# Designing an antibody Fv against the PUA domain of Haemophilus influenzae glutamate 5-kinase

Target sequence: AGIITIDNGAQNAILEQNKSLLPAGIINVEGRFSRGEVVKIRTQSGKDIALGMPRYNSDSLQLIKGRKSADIENVLGYE

Starting Fv, numbered sequentially along each chain: VH: EVQLVQSGAEVKKPGASVKVSCKASGYTDTDYYVHWVRQAPGQGLEWIGYINLNNGYTTYARKFQGRVTMTADTSTSTVYMELSSLRSEDTAVYYCARDSEESYFPFAYWGQGTLVTVSS VL: DVQVTQSPSSLSASVGDRVTITCRSSQSLDLIFMFFSMSWYLHKPGKAPQLLIYEASKRASGVPDRFSGSGSGTDFTLTISSLQPEDFATYYCQQYFGSRGTFGQGTKVEIK

Folding the sequences together gives this model.
């Protein structure tokens, strides 16, 4: 349904540090999808890291990508 | 093509350590992890941990934390797994494996296995 | 840590049967995604395990099309559409997300 590309910092956080993916680590959102659809999570090198079921649709992810978590409400226009 | 060749079988006494090697050949990059998996007699597959060949970072299963050390020698394309304070329960076939070219987590390539026997 | 429960632990079937093996993993939610990376392996005595399915549903190179994987999130299935004599083996699922990789307990498939 879609592809989410993450930066190298996010890759290391997920693969080696067992940490969450934050919006700041998302560099590209491809495709159109609803919450709960399955997308691929891909590194900058093009190698897949996992599958994911997003908690936000593609339009919302486009708006929050690259942003700090605290800015999500401002960007999406609601709480 | 991609081949992982492991060192030979080992017989050890309780309390000793064992170091198993895994030499890789037939690949063109280093953007992958080498995993170690074991199978004790009559048991299922058990993941031990992995090492990132590029930077040497390691992650170990909780059960093995403190007893396992993984290292790499990039000049020889060889990774090592050392398990210390051996007990009879550590008798198993130990495999190295690596991820695929397309995804980080499926273990697409496996070594032939190394039998480690722990007995008095 | 992710918990993975595989069922059944063993089964007997005839050549030509449709065989279904299931795997459940505990849910691990992240801020933006629920991540999963289910793989299936075949293991025969004296041989290294063989990757069959990765990313829940993609067949590995050289794997016959009678093998298929499905599922997302926490519930996954391996199906062998028409069991062949060479499919006698133990099958393992693996969820590799959270902190570590976790294998299911295995399913031994015996051919009658």
């Amino acid at each position: 349904a879609g592809i989410i590309t993450i930066d190298n910092g996010a890759q290391n956080a997920i693969l080696e540090q067992n940490k969450s993916l934050l919006p700041a680590g998302i560099i590209n959102v491809e495709g159109r999808f609803s919450r709960g659809e399955v997308v691929k999570i891909r590194t900058q090198s093009g190698k897949d890291i996992a599958l994911g079921m997003p908690r936000y649709n593609s339009d919302s992810l486009q708006l929050i990508k690259g942003r700090k978590s605290a800015d999500i409400e401002n960007v999406l226009g609601y709480e | 093509e991609v081949q992982l060749v492991q060192s030979g079988a080992e017989v050890k006494k309780p309390g000793a350590s064992v170091k198993v090697s895994c030499k890789a050949s037939g690949y063109t990059d280093t953007d992958y992890y080498v995993h170690w998996v074991r199978q004790a007699p009559g048991q299922g597959l058990e993941w031990i941990g992995y090492i990132n060949l590029n930077n040497g970072y390691t992650t170990y299963a909780r059960k093995f934390q403190g007893r396992v050390t993984m290292t790499a020698d990039t000049s020889t394309s060889t990774v090592y797994m050392e398990l210390s304070s051996l007990r009879s329960e550590d008798t198993a076939v130990y495999y190295c494996a690596r991820d695929s070219e397309e995804s980080y987590f499926p273990f697409a390539y496996w070594g032939q296995g190394t039998l480690v026997t722990v007995s008095s | 840590d992710v918990q993975v429960t595989q069922s059944p632990s063993s089964l007997s079937a005839s050549v030509g049967d449709r065989v279904t093996i299931t795997c459940r993993s505990s849910q691990s939610l992240d801020l933006i995604f629920m991540f999963f990376s289910m793989s299936w392996y075949l293991h025969k005595p004296g041989k290294a395990p063989q990757l069959l399915i990765y990313e829940a549903s993609k067949r590995a190179s050289g794997v016959p099309d009678r093998f298929s994987g499905s599922g997302s999130g926490t519930d996954f299935t391996l199906t062998i559409s028409s069991l062949q004599p060479e499919d006698f083996a133990t099958y393992y699922c693996q969820q590799y997300f959270g902190s570590r990789g976790t294998f299911g307990q295995g399913t031994k498939v015996e051919i009658k």

All structures and binding outcomes here are computational predictions, and none comes from an assay.

## Heavy CDR3 and light CDR1

The first variant, heavy Glu102Trp, has a far lower predicted affinity than the starting design. Heavy Glu102 forms a backbone-to-backbone hydrogen bond with target Asp48, whereas the tryptophan variant cannot be placed reliably on the target. A backbone bond does not necessarily leave the side chain free to vary: the bulky indole may disturb the loop that presents it. The starting design remains the current lead.

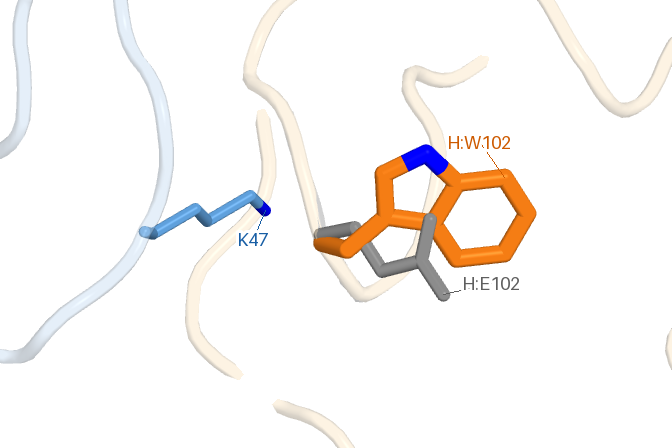
Heavy Glu102Trp beside target Lys47, with the old side chain in gray, the new one in orange and the target in blue. The close-ups each come from a single predicted structure, whose polar contacts are dashed; the text follows the consensus of the predictions, so the two can differ.

Our model estimates that light Asp30Val diminishes binding. The aspartate, in light CDR1, rests against target Ser20 and hydrogen-bonds to it and to the backbone of target Leu21, while its own backbone bonds to target Arg55. Valine, whose side chain cannot hydrogen-bond, keeps only the packing on Ser20. Some nonpolar contacts also disappear elsewhere, and new heavy-chain contacts with target Glu16 apparently do not compensate. The aspartate stays.

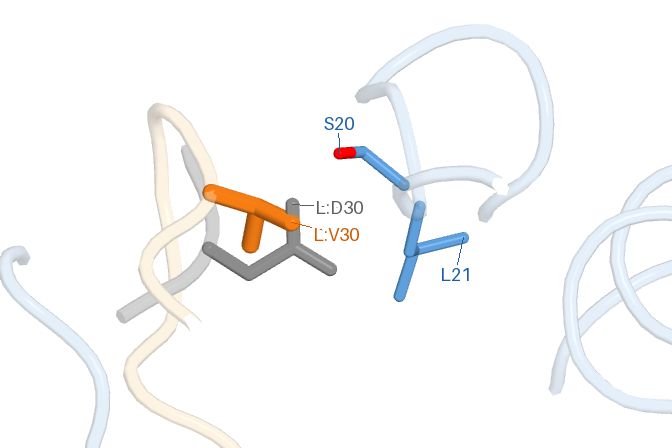
Light Asp30Val with target Ser20 and Leu21.

Predicted affinity after light Phe36Met is sharply reduced. The phenylalanine lies across target Val38, Leu51 and Met53, and its backbone pairs with that of Leu51. With methionine, no trustworthy bound arrangement emerges. Both side chains are hydrophobic, so this patch of strands probably needs the breadth and rigidity of a ring as well. The lead keeps phenylalanine.

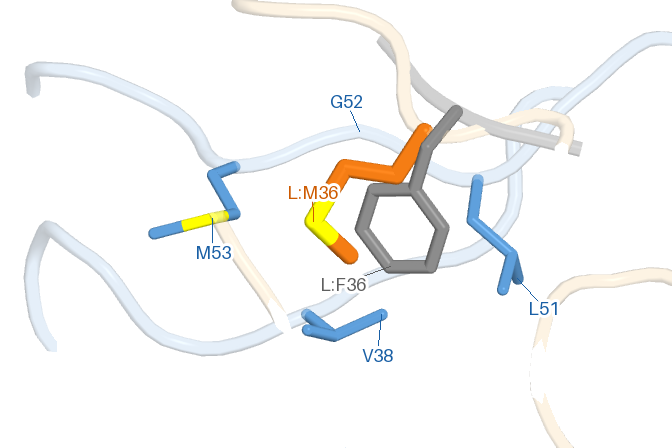
Light Phe36Met with target Val38, Leu51, Gly52 and Met53.

The heavy Ser103His substitution is predicted to help binding. Serine at this CDR3 position only grazes target Lys47 and Asp48, while histidine reaches far enough to pack against Asp48. A polar ring that can donate hydrogen bonds is a reasonable neighbor for a carboxylate, which may explain the gain even though heavy Tyr104 loses contact with target Thr43. This variant becomes the current lead.

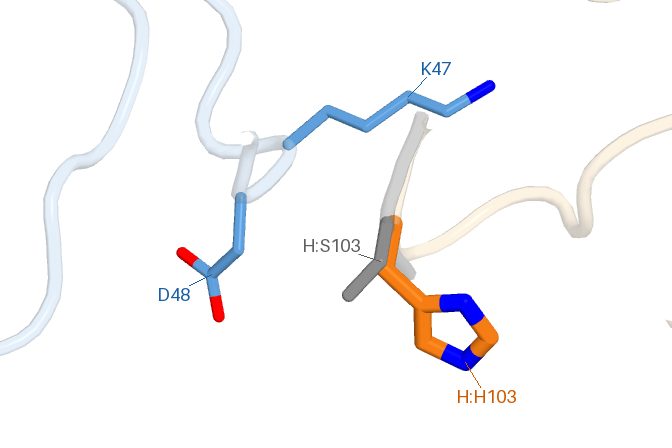
Heavy Ser103His with target Lys47 and Asp48.

Given heavy Tyr104Thr, the lead is expected to bind much worse. The tyrosine does several jobs: it hydrogen-bonds to target Gln11, packs against target Leu15, Lys47 and Ile49, and pairs its backbone with that of target Asp48. The threonine variant yields no dependable complex, plausibly because a short, branched side chain cannot span these residues. It is set aside.

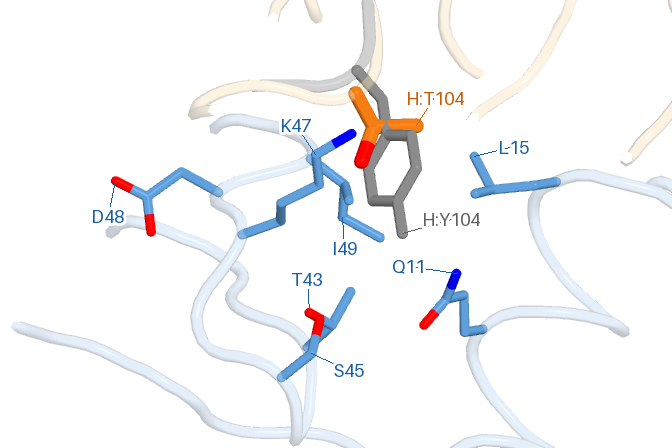
Heavy Tyr104Thr with target Gln11, Leu15, Thr43, Ser45, Lys47, Asp48 and Ile49.

## Around the target's Gln11 to Glu16 helix and the following loop

Variant light Gly98Met has a predicted affinity similar to that of the current lead. The glycine, in light CDR3, only brushes target Ile14 and Leu15, and methionine makes similarly faint contact with target Asn18. Hydrogen bonds appear elsewhere, including one from light Ser99 to the Asn18 backbone, while light Asp30 loses its bond to target Ser20. The longer side chain seems to find nothing to fill, and it is not carried forward.

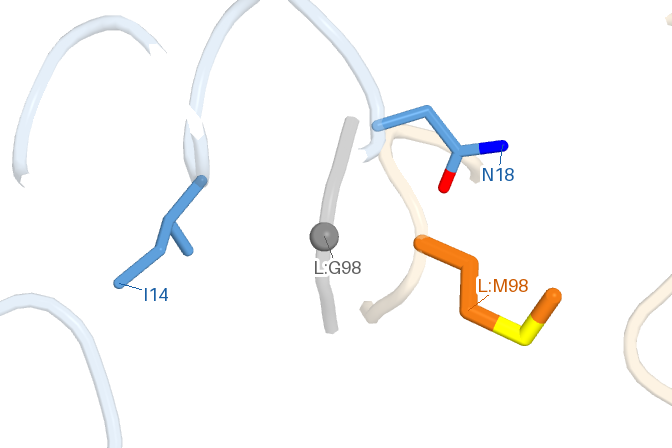
Light Gly98Met with target Ile14 and Asn18.

Our model estimates that heavy Tyr33Trp leaves binding about the same. The tyrosine, in heavy CDR1, contacts target Leu15 and hydrogen-bonds to target Glu16. Tryptophan keeps Leu15 and adds target Ile49 but gives up that bond. Its neighbors adjust too: heavy Asn52 and Asn55 lose their bonds to Glu16, while heavy Thr59 gains one. Extra packing may roughly offset the lost polar contacts. The lead retains tyrosine.

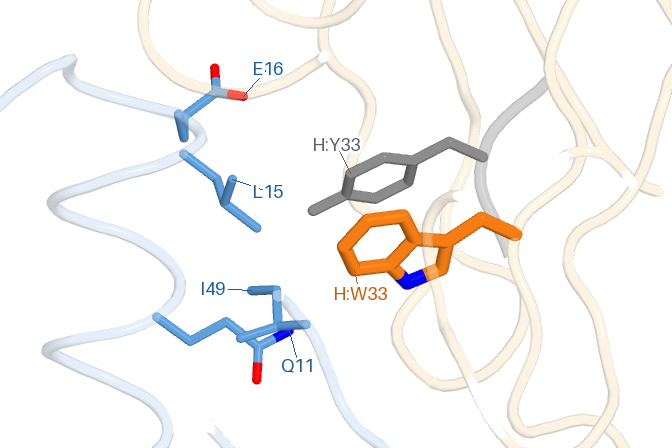
Heavy Tyr33Trp with target Gln11, Leu15, Glu16 and Ile49.

Computed affinity after light Asp30Ser is greatly reduced. Serine preserves the backbone bond to target Arg55 but loses the aspartate's contacts with target Ser20 and Leu21, and nearby light Phe33 loses touch with target Leu61. Serine and valine both forfeit the hydrogen bonds to this target loop, which suggests that aspartate's reach and carboxylate matter more than polarity alone. Light Asp30 is kept.

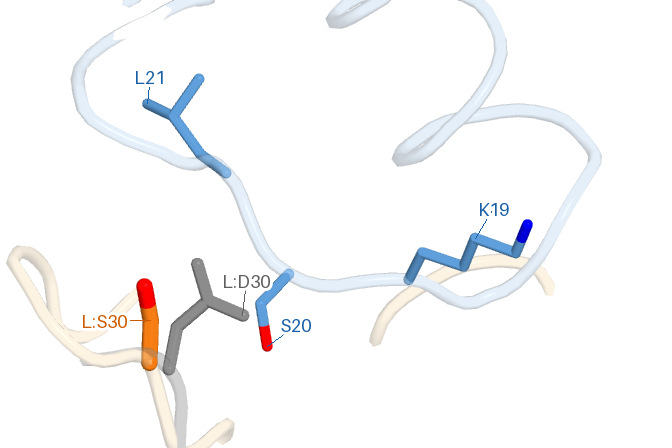
Light Asp30Ser with target Lys19, Ser20 and Leu21.

The heavy Asn52Glu substitution severely hurts predicted binding. The asparagine, in heavy CDR2, hydrogen-bonds to target Glu16, and with glutamate the model settles on no convincing complex. A likely reason is that an amide able to donate a hydrogen bond becomes a carboxylate that would repel Glu16. The lead is unchanged.

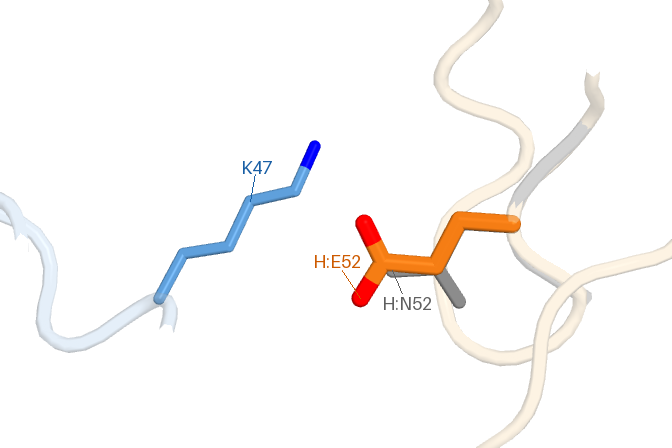
Heavy Asn52Glu with target Lys47, the old binder overlaid on the new pose.

## Light CDR1 along target Met53 to Tyr56

With light Ile32Leu, the lead is expected to bind better. Isoleucine contacts target Leu22, Pro23 and Ile26. Leucine keeps the first two and exchanges Ile26 for target Leu21 and Tyr56, with the backbone pairing to target Arg55 intact. Light Phe97 also gains contact with target Ala50. The two side chains are isomers, so the benefit probably comes from shape, with a branch farther from the backbone suiting this hydrophobic patch. The variant becomes the current lead.

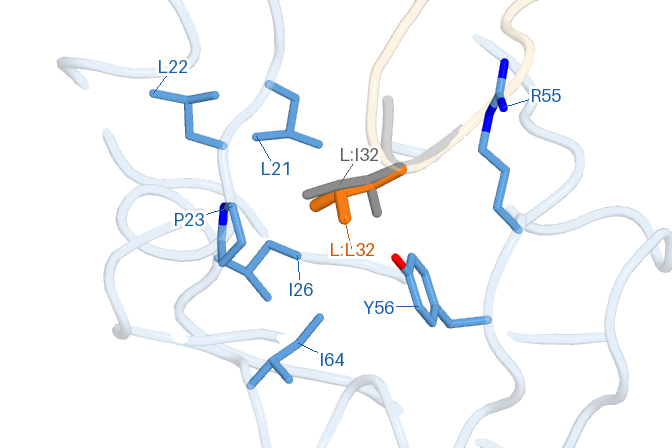
Light Ile32Leu with target Leu21, Leu22, Pro23, Ile26, Arg55, Tyr56 and Ile64.

Variant light Met34His has a higher predicted affinity than that lead. Both residues lie against target Met53 and share a backbone-to-backbone hydrogen bond with it, so the contacts do not explain the gain. Light His34 joins heavy His103 and light Leu32 in the current lead.

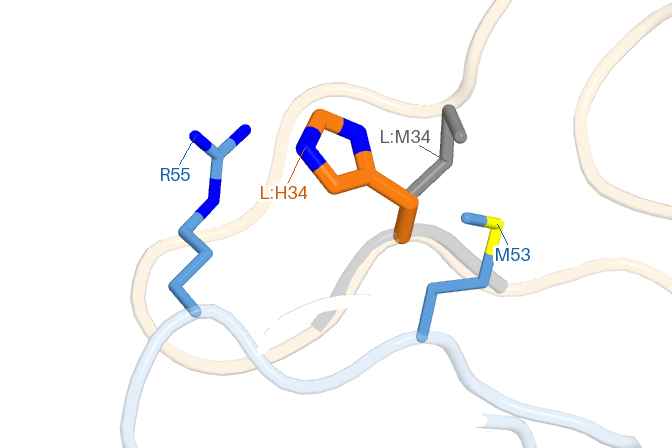
Light Met34His with target Met53 and Arg55.

## Heavy position 104 and light position 31

Our model estimates that heavy Tyr104Asp greatly diminishes binding. In the current lead, the tyrosine bonds to target Gln11 and the Asp48 backbone and packs against target Leu15, Thr43, Lys47 and Ile49. Aspartate keeps none of this and puts a negative charge near Asp48, while contacts around target Glu16 also rearrange. Losing the ring and adding repulsion probably both contribute. The variant is dropped.

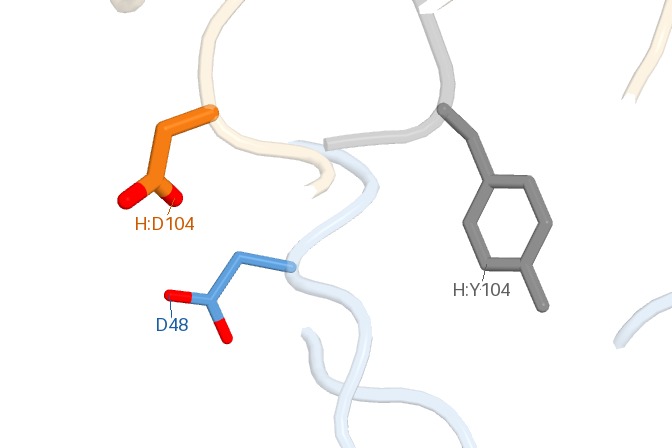
Heavy Tyr104Asp with target Asp48, the old binder overlaid on the new pose.

Predicted affinity after light Leu31Lys is essentially unchanged. The leucine, in light CDR1, touches target Ile72, and lysine trades this for a backbone hydrogen bond to target Arg55. Other contacts shift in both directions, with heavy Tyr33, for example, switching from target Glu16 to Gln11. The Ile72 contact thus appears replaceable, but with no clear gain the lead keeps leucine.

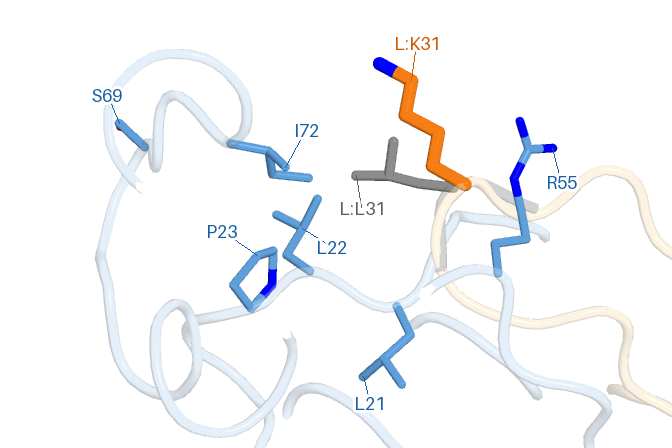
Light Leu31Lys with target Leu21, Leu22, Pro23, Arg55, Ser69 and Ile72.

The heavy Tyr104Thr substitution, now made in a lead carrying light Leu32 and His34, hurts predicted binding. The loss is clear, though less severe than on the earlier lead, and this time there is a complex to inspect. Of the tyrosine's contacts, threonine retains only the packing on target Leu15. Heavy Asp31 and Ser100 also lose their backbone bonds to target Lys47, suggesting that tyrosine helps seat the surrounding loops. The tyrosine stays.

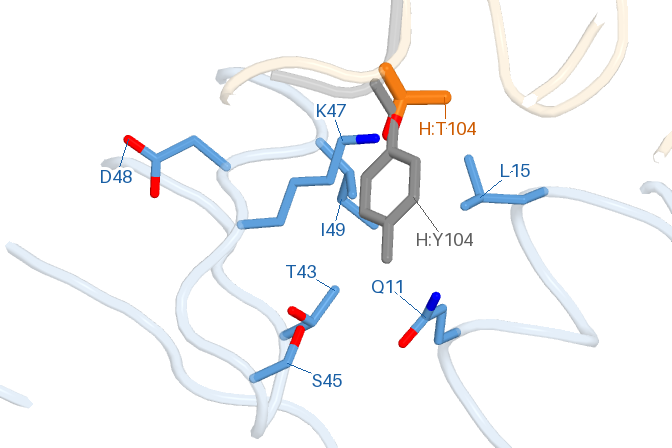
Heavy Tyr104Thr among target Gln11, Leu15, Thr43, Ser45, Lys47, Asp48 and Ile49.

## The whole interface

The best design combines heavy Ser103His, light Ile32Leu and light Met34His. It is predicted to bind far better than the starting Fv, with moderate confidence in the modelled interface.

Final sequence: VH: EVQLVQSGAEVKKPGASVKVSCKASGYTDTDYYVHWVRQAPGQGLEWIGYINLNNGYTTYARKFQGRVTMTADTSTSTVYMELSSLRSEDTAVYYCARDSEEHYFPFAYWGQGTLVTVSS VL: DVQVTQSPSSLSASVGDRVTITCRSSQSLDLLFHFFSMSWYLHKPGKAPQLLIYEASKRASGVPDRFSGSGSGTDFTLTISSLQPEDFATYYCQQYFGSRGTFGQGTKVEIK

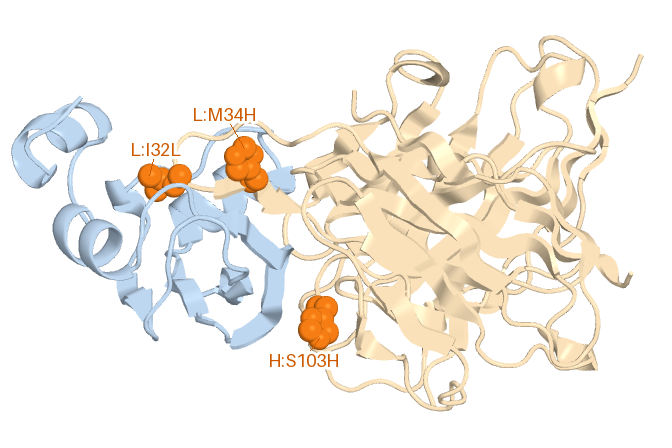
The final complex, with the target in pale blue, the binder in pale orange and the side chains that differ from the start as orange spheres.

The predictions favor a light CDR1 that pairs its backbone with target Leu51, Met53 and Arg55 while covering the hydrophobic surface around them. Among the residues tried, they prefer aspartate at light 30 for its hydrogen bonds, leucine at light 32, histidine at light 34 and the phenylalanine ring at light 36. Light Phe33 and Phe35 also pack against this surface, although no variant tests them.

On the heavy chain, the predictions favor tyrosine at 104, bridging the target's helix and the strand around Asp48, with histidine beside it at 103. They also favor neutral hydrogen-bond donors, such as heavy Asn52, facing target Glu16. Heavy Asp99 forms a salt bridge with target Lys47, but its contribution is untested. Heavy 33, light 31 and light 98 each tolerate the one substitution tried, without clear benefit.

The predictions argue against acidic side chains at heavy 52 and 104, near the target's own carboxylates, and against tryptophan at heavy 102. They likewise discourage giving up the carboxylate at light 30 or the aromatic rings at light 36 and heavy 104.